Substitutions in a nanobody against an archaeal DUF5678 protein

Our target was a DUF5678 domain-containing protein from a Candidatus Bathyarchaeota archaeon. Its sequence, possibly a single domain of the full protein, was: MRAVPPMDKNGSPFNEWTENHTWFRTNYVRLGRKFDRQNVAVYHRRVVDHDRSLAKLLNRIRINYPEDRVVIEYVTRNKRELVL

The site combined helices and strands. The binder facing it was a nanobody of 123 residues, which started as: QVQLQESGGGLVQAGSSLRLACAATGSIALFQVVGWYRQAPGKQRGMVAIILGRSLTKYADSVKGRFTISRDNAKNTVYLQMNSLKPEDTATYYCHAARFAFLAEGGGDYDYWGQGTQVTVSS

The two are predicted to dock like this:
Amino acid sequence: MRAVPPMDKNGSPFNEWTENHTWFRTNYVRLGRKFDRQNVAVYHRRVVDHDRSLAKLLNRIRINYPEDRVVIEYVTRNKRELVL
Amino acid sequence: QVQLQESGGGLVQAGSSLRLACAATGSIALFQVVGWYRQAPGKQRGMVAIILGRSLTKYADSVKGRFTISRDNAKNTVYLQMNSLKPEDTATYYCHAARFAFLAEGGGDYDYWGQGTQVTVSS
Repeated sequence: MRAVPPMDKNGSPFNEWTENHTWFRTNYVRLGRKFDRQNVAVYHRRVVDHDRSLAKLLNRIRINYPEDRVVIEYVTRNKRELVL
Repeated sequence: QVQLQESGGGLVQAGSSLRLACAATGSIALFQVVGWYRQAPGKQRGMVAIILGRSLTKYADSVKGRFTISRDNAKNTVYLQMNSLKPEDTATYYCHAARFAFLAEGGGDYDYWGQGTQVTVSS
């Protein structure tokens, strides 16, 4: 059973986060090609930052963006390389 | 690899409070999804409360206003404060953590579950 939360359409920070996550999901393959084996930050339906280090990325996002509305995900060209 | 262990369950009377804790054997500071799910006999496992990223929370409608999820990254622990418990809250409660929401949707080795703790609320 997957534990991913359902979408919420309230216009809240969760709704904005969900819109960014939907955009990420739709663009996953393209982002994996461009940002192979990196963490990406998605805000306003675009990649606003990326880094191979999740800790460094999260630090910059907390400083520069409304963190609750930013989606942080890992991308790769090859799903067999998804080792976290 | 992370292992999750729940504690704090038990048998209580309706109206009581309980606090569940989920201790992780590794750092959860970088986990983008942490949460609590529950499963009553004969029912599907359902979301109770989650934290996305640092502080974005979502609750099941049935627990809003009564339950509060929190995380303490320094202690590698996720908490669920459960107030005003009802018999309908009776279930096994499971801790869940995932490094990324997208990978958790894919299943497999990208998310982690605890073994569960029983909460029983008598009338």

On the target, one helical stretch supplied P13, F14, W17, H21, F24, R25 and Y28, and further helical residues included L54, A55, L58, R62, E67 and D68. A strand contributed I72, E73 and Y74, and loop residues K79 and L82 also belonged to the site. The nanobody reached this surface with all three of its binding loops, CDR1, CDR2 and CDR3. Numbering here is sequential along each chain and follows no antibody scheme.

Nothing was measured: the structures were predicted, and each outcome came from comparing computed interfaces. Every variant was built on, and compared with, the best design up to that point, which I'll call the working design.

We begin in the binder's CDR3 with E105L. The glutamate formed a salt bridge with target R25. The substitution was predicted to make the nanobody a looser binder than the working design. The variant could not be placed reliably on the target, so its contacts were unknown, but leucine has no charge to offer an arginine, and losing that pairing was the likely cost.

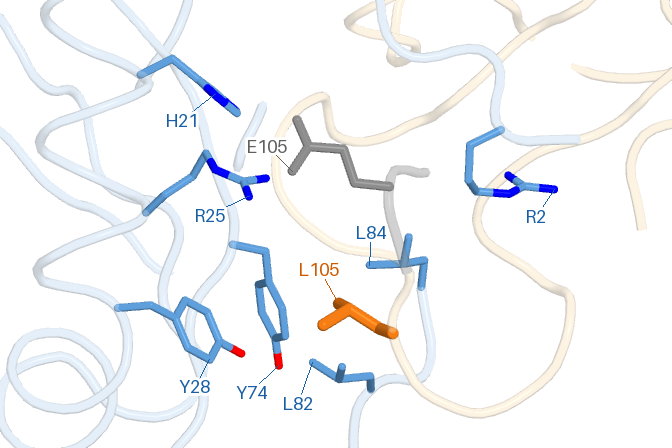
E105L overlaid on the earlier design's pose, with the old side chain gray, the new one orange, and target residues including H21 and R25 blue. Dashes in these pictures mark polar contacts in a single prediction; only those that persist from model to model count as bonds in the text.

In CDR1, L30H replaced a leucine that rested against target L54 and A55. Histidine here greatly weakened predicted binding. No dependable arrangement of the complex emerged. A leucine and an alanine make a nonpolar patch, and a polar ring was presumably a poor partner for it.

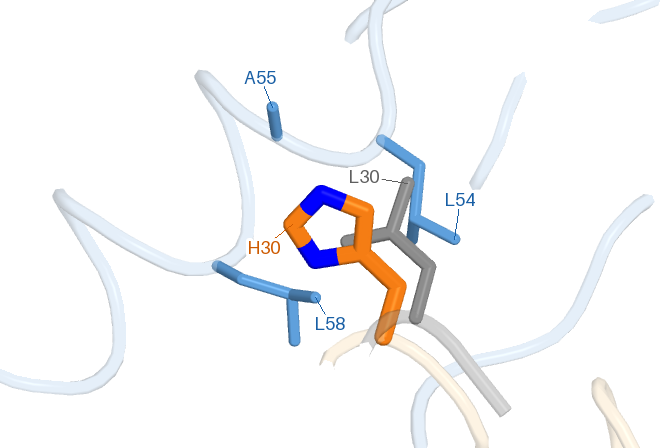
L30H with target L54, A55 and L58.

A101M changed a CDR3 alanine that sat against target W17 and H21 while its backbone hydrogen-bonded to target E73. In this variant, the binder's modelled hold on the target was much weaker. The binding geometry became uncertain. With the backbone held against the strand and two rings close by, there was probably too little room for methionine.

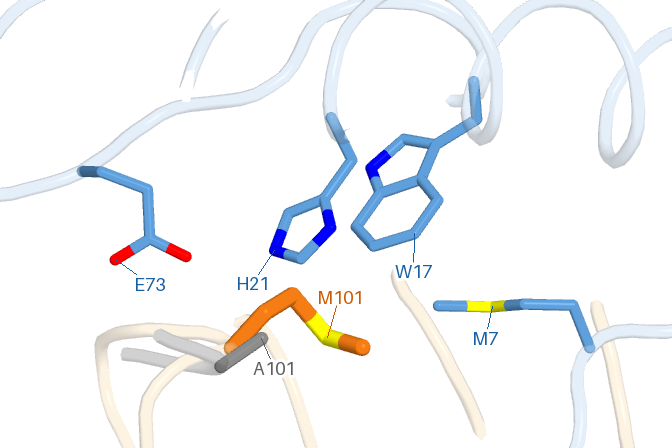
A101M with target M7, W17, H21 and E73.

In CDR2, R54I removed an arginine that touched target E67 but also lay near another positive charge, target R62. Against the target, the R54I form was predicted to perform far worse than the working design. It gave no trustworthy structure. Any relief from repulsion may have been outweighed by losing a long, positive side chain beside the target's glutamate.

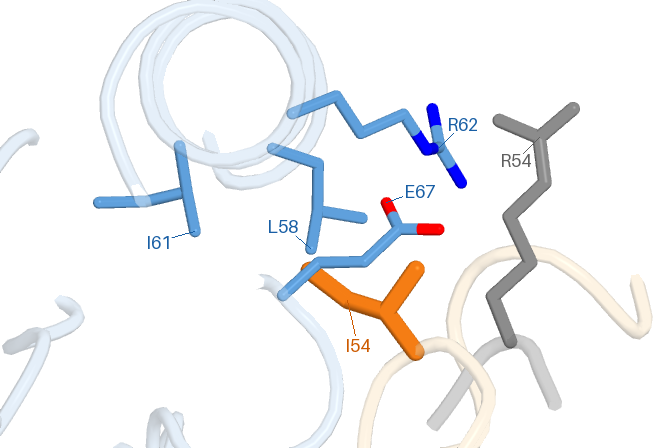
R54I with target L58, I61, R62 and E67.

L30Y returned to the binder leucine that lay on target L54 and A55. Taken on its own, it appeared to disfavor binding strongly in the prediction. Where the tyrosine would settle was unresolved. Like histidine, it brought a flat ring with a polar group, so either shape or polarity could have been at fault.

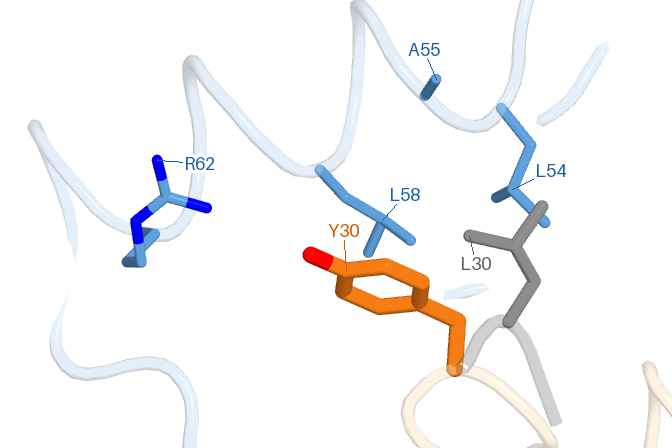
L30Y with target L54, A55, L58 and R62.

F100G took the side chain off a CDR3 phenylalanine that contacted target L54, I72, E73 and Y74. The computed comparison placed it far below the working design. The complex was too uncertain to read contacts from. The ring had spanned a helix and a strand of the target, and glycine probably left that space empty while making the loop more flexible.

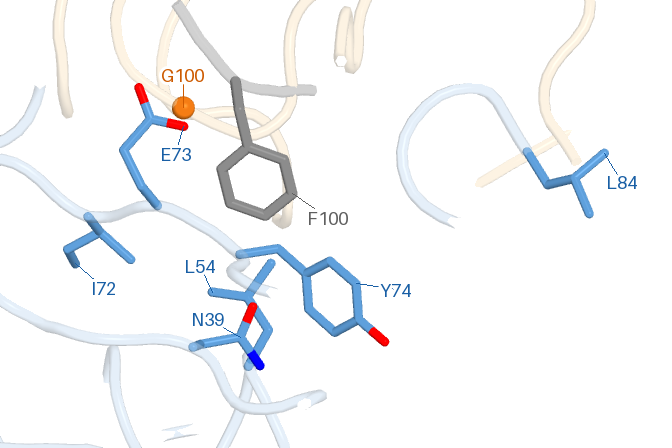
F100G with target residues including L54, I72, E73 and Y74.

Further along CDR3, G106S added a small side chain where glycine had made no consistent contact with the target. It was predicted to make the nanobody a much tighter binder. The serine only grazed target K79, but elsewhere binder Y37 gained contact with target M1, and binder E105 gained a hydrogen bond to target H21. The serine's own contact hardly explained so large a change; it may have steadied the loop in a useful shape. G106S was carried forward in the working design.

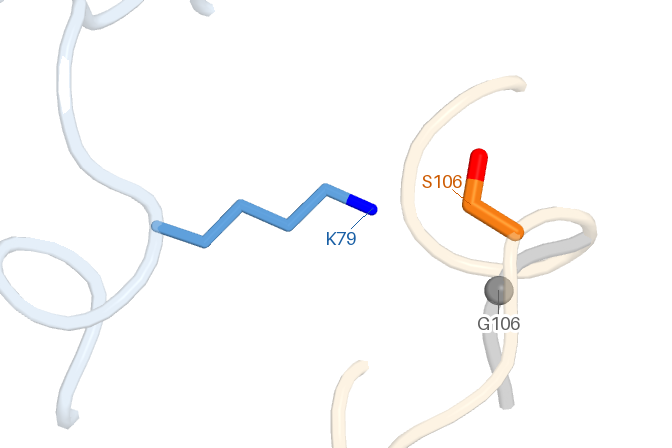
G106S with target K79.

On that background, F100N put a small amide in place of the binder ring that lay across target L54 and I72 through Y74. Asparagine here sharply weakened predicted binding. No reliable placement was found. A short, polar side chain was probably unable to cover the largely hydrophobic surface beneath the ring.

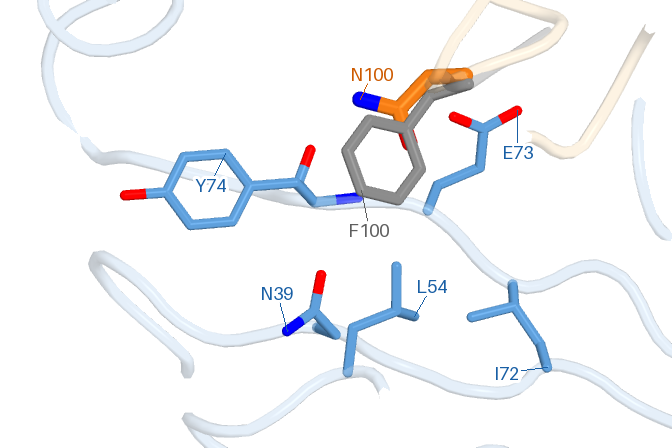
F100N with target N39, L54, I72, E73 and Y74.

L52F enlarged a CDR2 leucine that leaned on target F14 and W17. In this variant, the binder's expected hold on the target was essentially unchanged. Phenylalanine met the same two rings. Binder Y110 picked up target V83, while binder Y37 lost both its contact with target M1 and a hydrogen bond it had been making to the backbone of target A3. Either hydrophobic side chain seemed to serve, and the working design kept leucine.

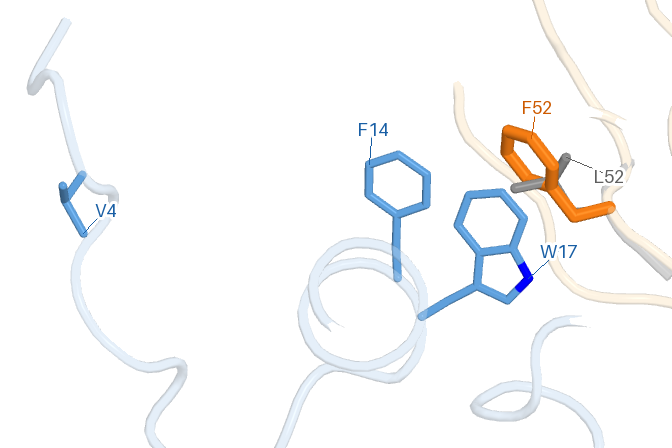
L52F with target V4, F14 and W17.

F100W offered a larger aromatic to target L54, I72, E73 and Y74, the neighbors of the binder's phenylalanine. The F100W form performed far worse than the working design in the modelling. Its position on the target could not be established. Aromatic character alone was apparently insufficient, and the bulkier double ring may not have fitted the space.

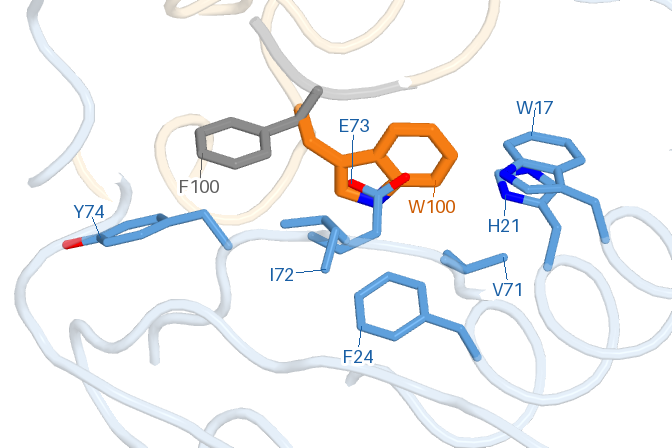
F100W overlaid on the earlier design's pose, with target residues including W17, H21, I72 and Y74.

F102K altered another CDR3 phenylalanine, which nestled among target F24, R25, Y28 and E73 and made a backbone hydrogen bond to that glutamate. By itself, the substitution appeared to count heavily against predicted binding. There was no credible structure to inspect. Lysine probably gave up the packing between aromatic rings, and it would also have brought a positive charge close to target R25.

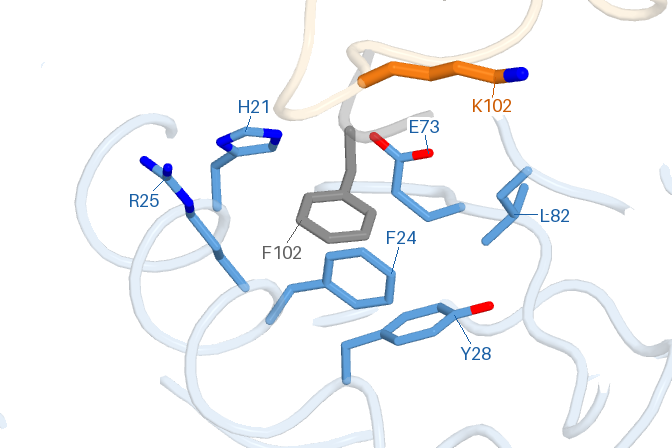
F102K with target residues including F24, R25, Y28 and E73.

F102L put an aliphatic side chain at the same binder position, where the ring had met target F24, R25, Y28 and E73. The calculation ranked it far below the working design. Again the binding mode was unclear. Since leucine is uncharged, charge could not be the whole story at this position, and the broad, flat ring itself seemed to matter.

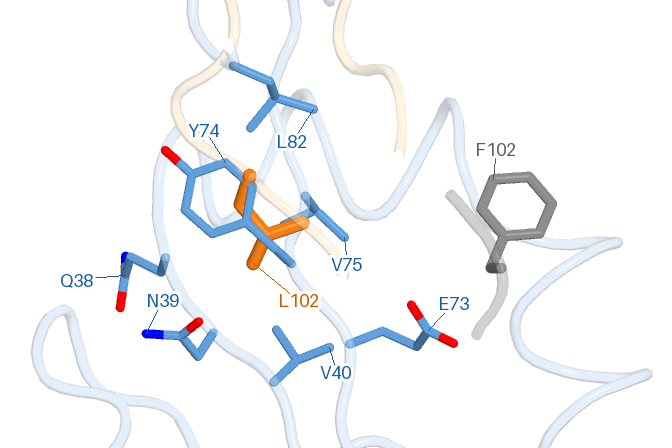
F102L overlaid on the earlier design's pose, with target residues including N39, E73, Y74 and L82.

Back in CDR2, L56F replaced a leucine in contact with target P13, F14, W17 and D68. It was predicted to make the nanobody a much looser binder than the working design. Phenylalanine kept the first three neighbors but lost target D68, which binder R54 now touched, and binder Y37 lost its hydrogen bond to target A3. These modest shifts did not fully explain the size of the drop. The ring may have fitted awkwardly here, although the same exchange had been tolerated at binder position 52.

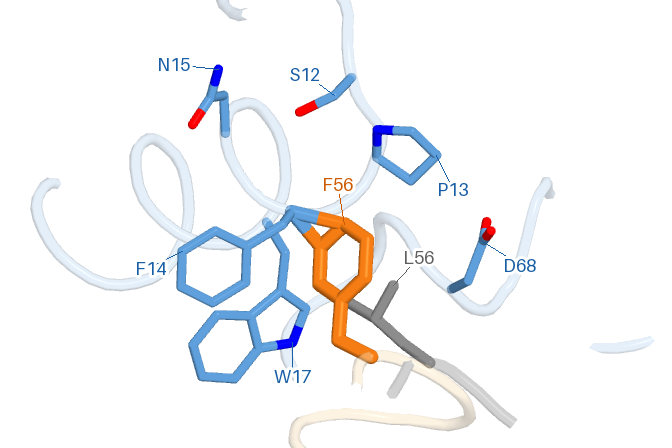
L56F with target residues including P13, F14, W17 and D68.

L103F made that exchange in CDR3, at a leucine lying against target Y74 and L82. Phenylalanine here weakened computed binding. It retained both neighbors, but binder E105 lost its hydrogen bond to target H21, and binder Y37 let go of target M1 and A3. Accommodating the ring may have nudged the binder enough to disturb contacts elsewhere.

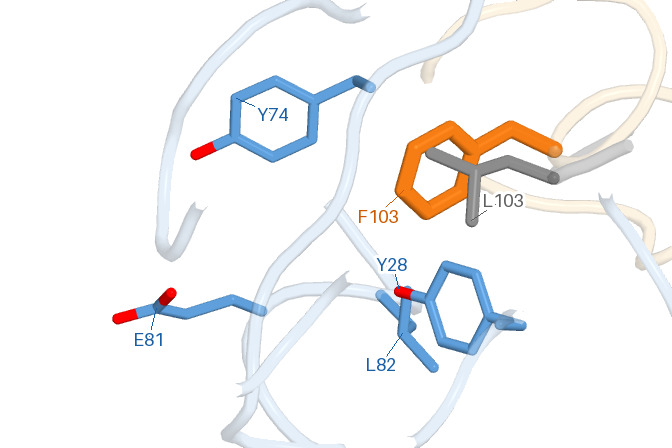
L103F with target Y28, Y74, E81 and L82.

F100M swapped in a flexible, hydrophobic chain for the binder ring that touched target L54 and I72 through Y74. In this variant, the predicted hold on the target was far weaker. The complex had no well-defined arrangement. With glycine, asparagine, tryptophan and methionine all falling well short, the position seemed to need phenylalanine's particular size and shape as well as its hydrophobicity.

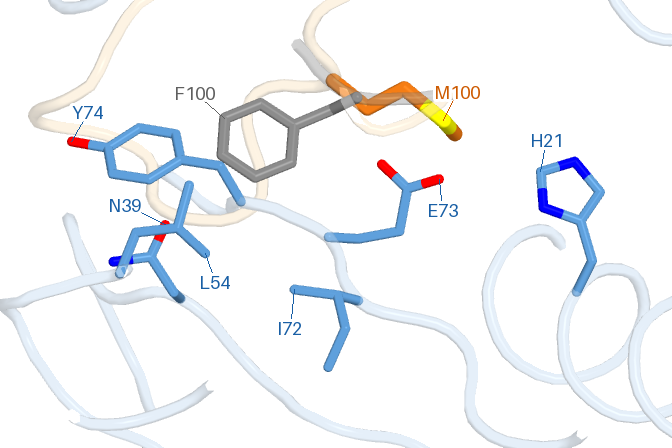
F100M overlaid on the earlier design's pose, with target residues including L54, I72, E73 and Y74.

F102M brought methionine to the binder position surrounded by target F24, R25, Y28 and E73. This form was computed to perform far worse than the working design. Methionine still reached target F24 and Y28, and the backbone hydrogen bond survived, but the packing against target R25 and E73 was gone. Binder Y37, L103 and E105 also lost their contacts with target M1, Y74 and H21, respectively. That suggested the ring both filled its own site and helped position the neighboring loop residues.

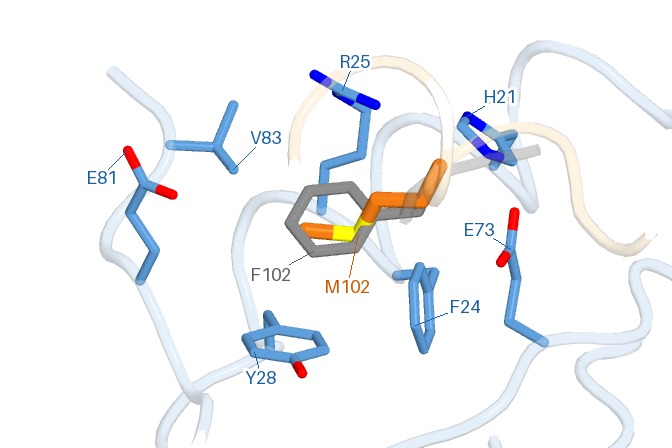
F102M with target residues including H21, F24, R25, Y28 and E73.

L30N exchanged the CDR1 leucine beside target L54 and A55 for a polar residue of similar size. On its own, it appeared strongly unfavorable to modelled binding. Its contacts could not be assigned with confidence. Excess bulk was an unlikely explanation for asparagine, so the simplest reading of this and the two ring substitutions was that the patch preferred a nonpolar, aliphatic partner.

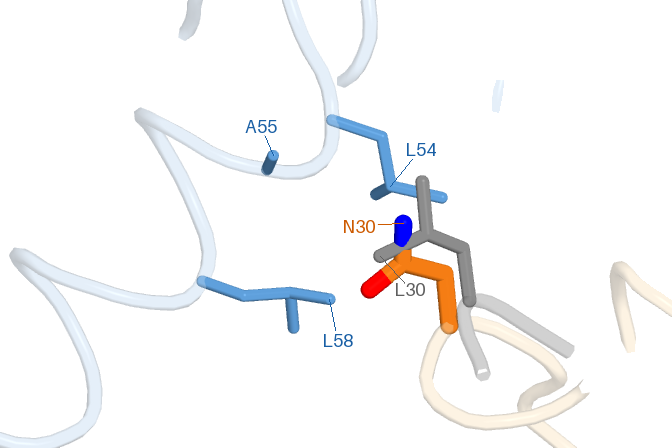
L30N with target L54, A55 and L58.

S106M lengthened the CDR3 serine that had been brushing target K79. The prediction placed it above the working design. Methionine made only glancing contact with target L82, and binder Y37 lost its interactions with target M1 and A3, so the contacts did not explain the gain. Serine and methionine both restrict a backbone more than glycine does, and methionine may have added a little hydrophobic contact as well. This variant became the working design.

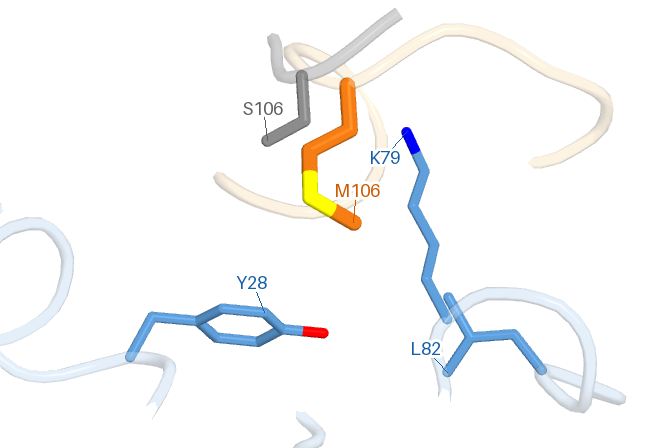
S106M with target Y28, K79 and L82.

S55V replaced a CDR2 serine that hydrogen-bonded to target D68. It was expected to make the nanobody a looser binder than the working design. Valine lay against target E67 and D68 without that bond, and binder R54 shifted from target E67 to target L58. The backbones of binder A104 and E105 gained hydrogen bonds to target R2, but these apparently did not make up for putting a nonpolar group beside two acidic residues. Serine stayed.

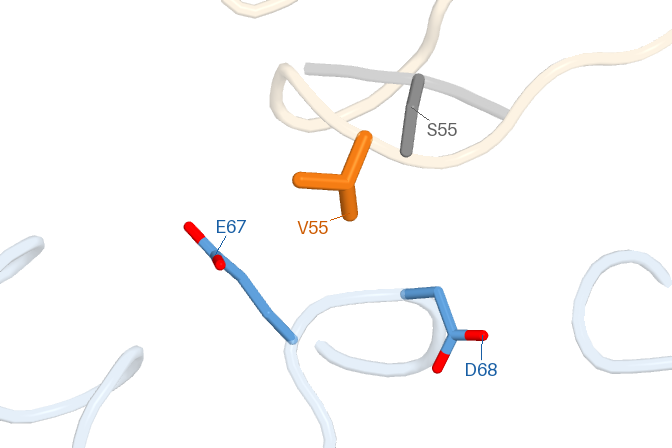
S55V with target E67 and D68.

The best design overall therefore differed from the start only by G106M, reached by way of serine. Its predicted binding was far better than that of the starting design, and its interface was modelled with confidence. Its sequence was: QVQLQESGGGLVQAGSSLRLACAATGSIALFQVVGWYRQAPGKQRGMVAIILGRSLTKYADSVKGRFTISRDNAKNTVYLQMNSLKPEDTATYYCHAARFAFLAEMGGDYDYWGQGTQVTVSS

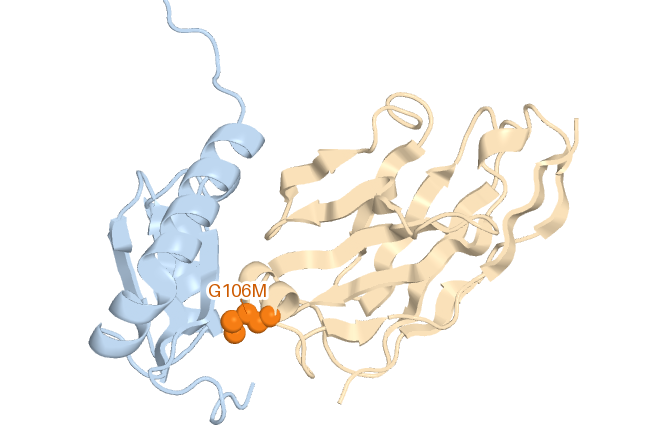
The whole final complex, with the target pale blue, the binder pale orange, and the side chain introduced by G106M as orange spheres.

So what did this target want from a binder? The predictions favored a closely fitted CDR3 core: F100 across target L54 and the I72 to Y74 strand, a small A101 beside target W17, and F102 among target F24, R25 and Y28, with the backbones of the latter two binder residues bonded to target E73. Every replacement tried in that core was very costly. Around it, they favored leucine at binder position 30 for the nonpolar helical patch, and leucine over phenylalanine at positions 56 and 103, while position 52 accepted either.

They also favored polar partners for the target's charges: binder R54 with target E67, despite the nearby target R62, binder S55 with target D68, and binder E105 with target R25. The changes to avoid were hydrophobic replacements for those partners, polar groups at binder position 30, extra bulk at 101, and the loss of either core phenylalanine. The predicted gains came at the edge of the interface, at binder position 106, where serine was much preferred to glycine and methionine was better still.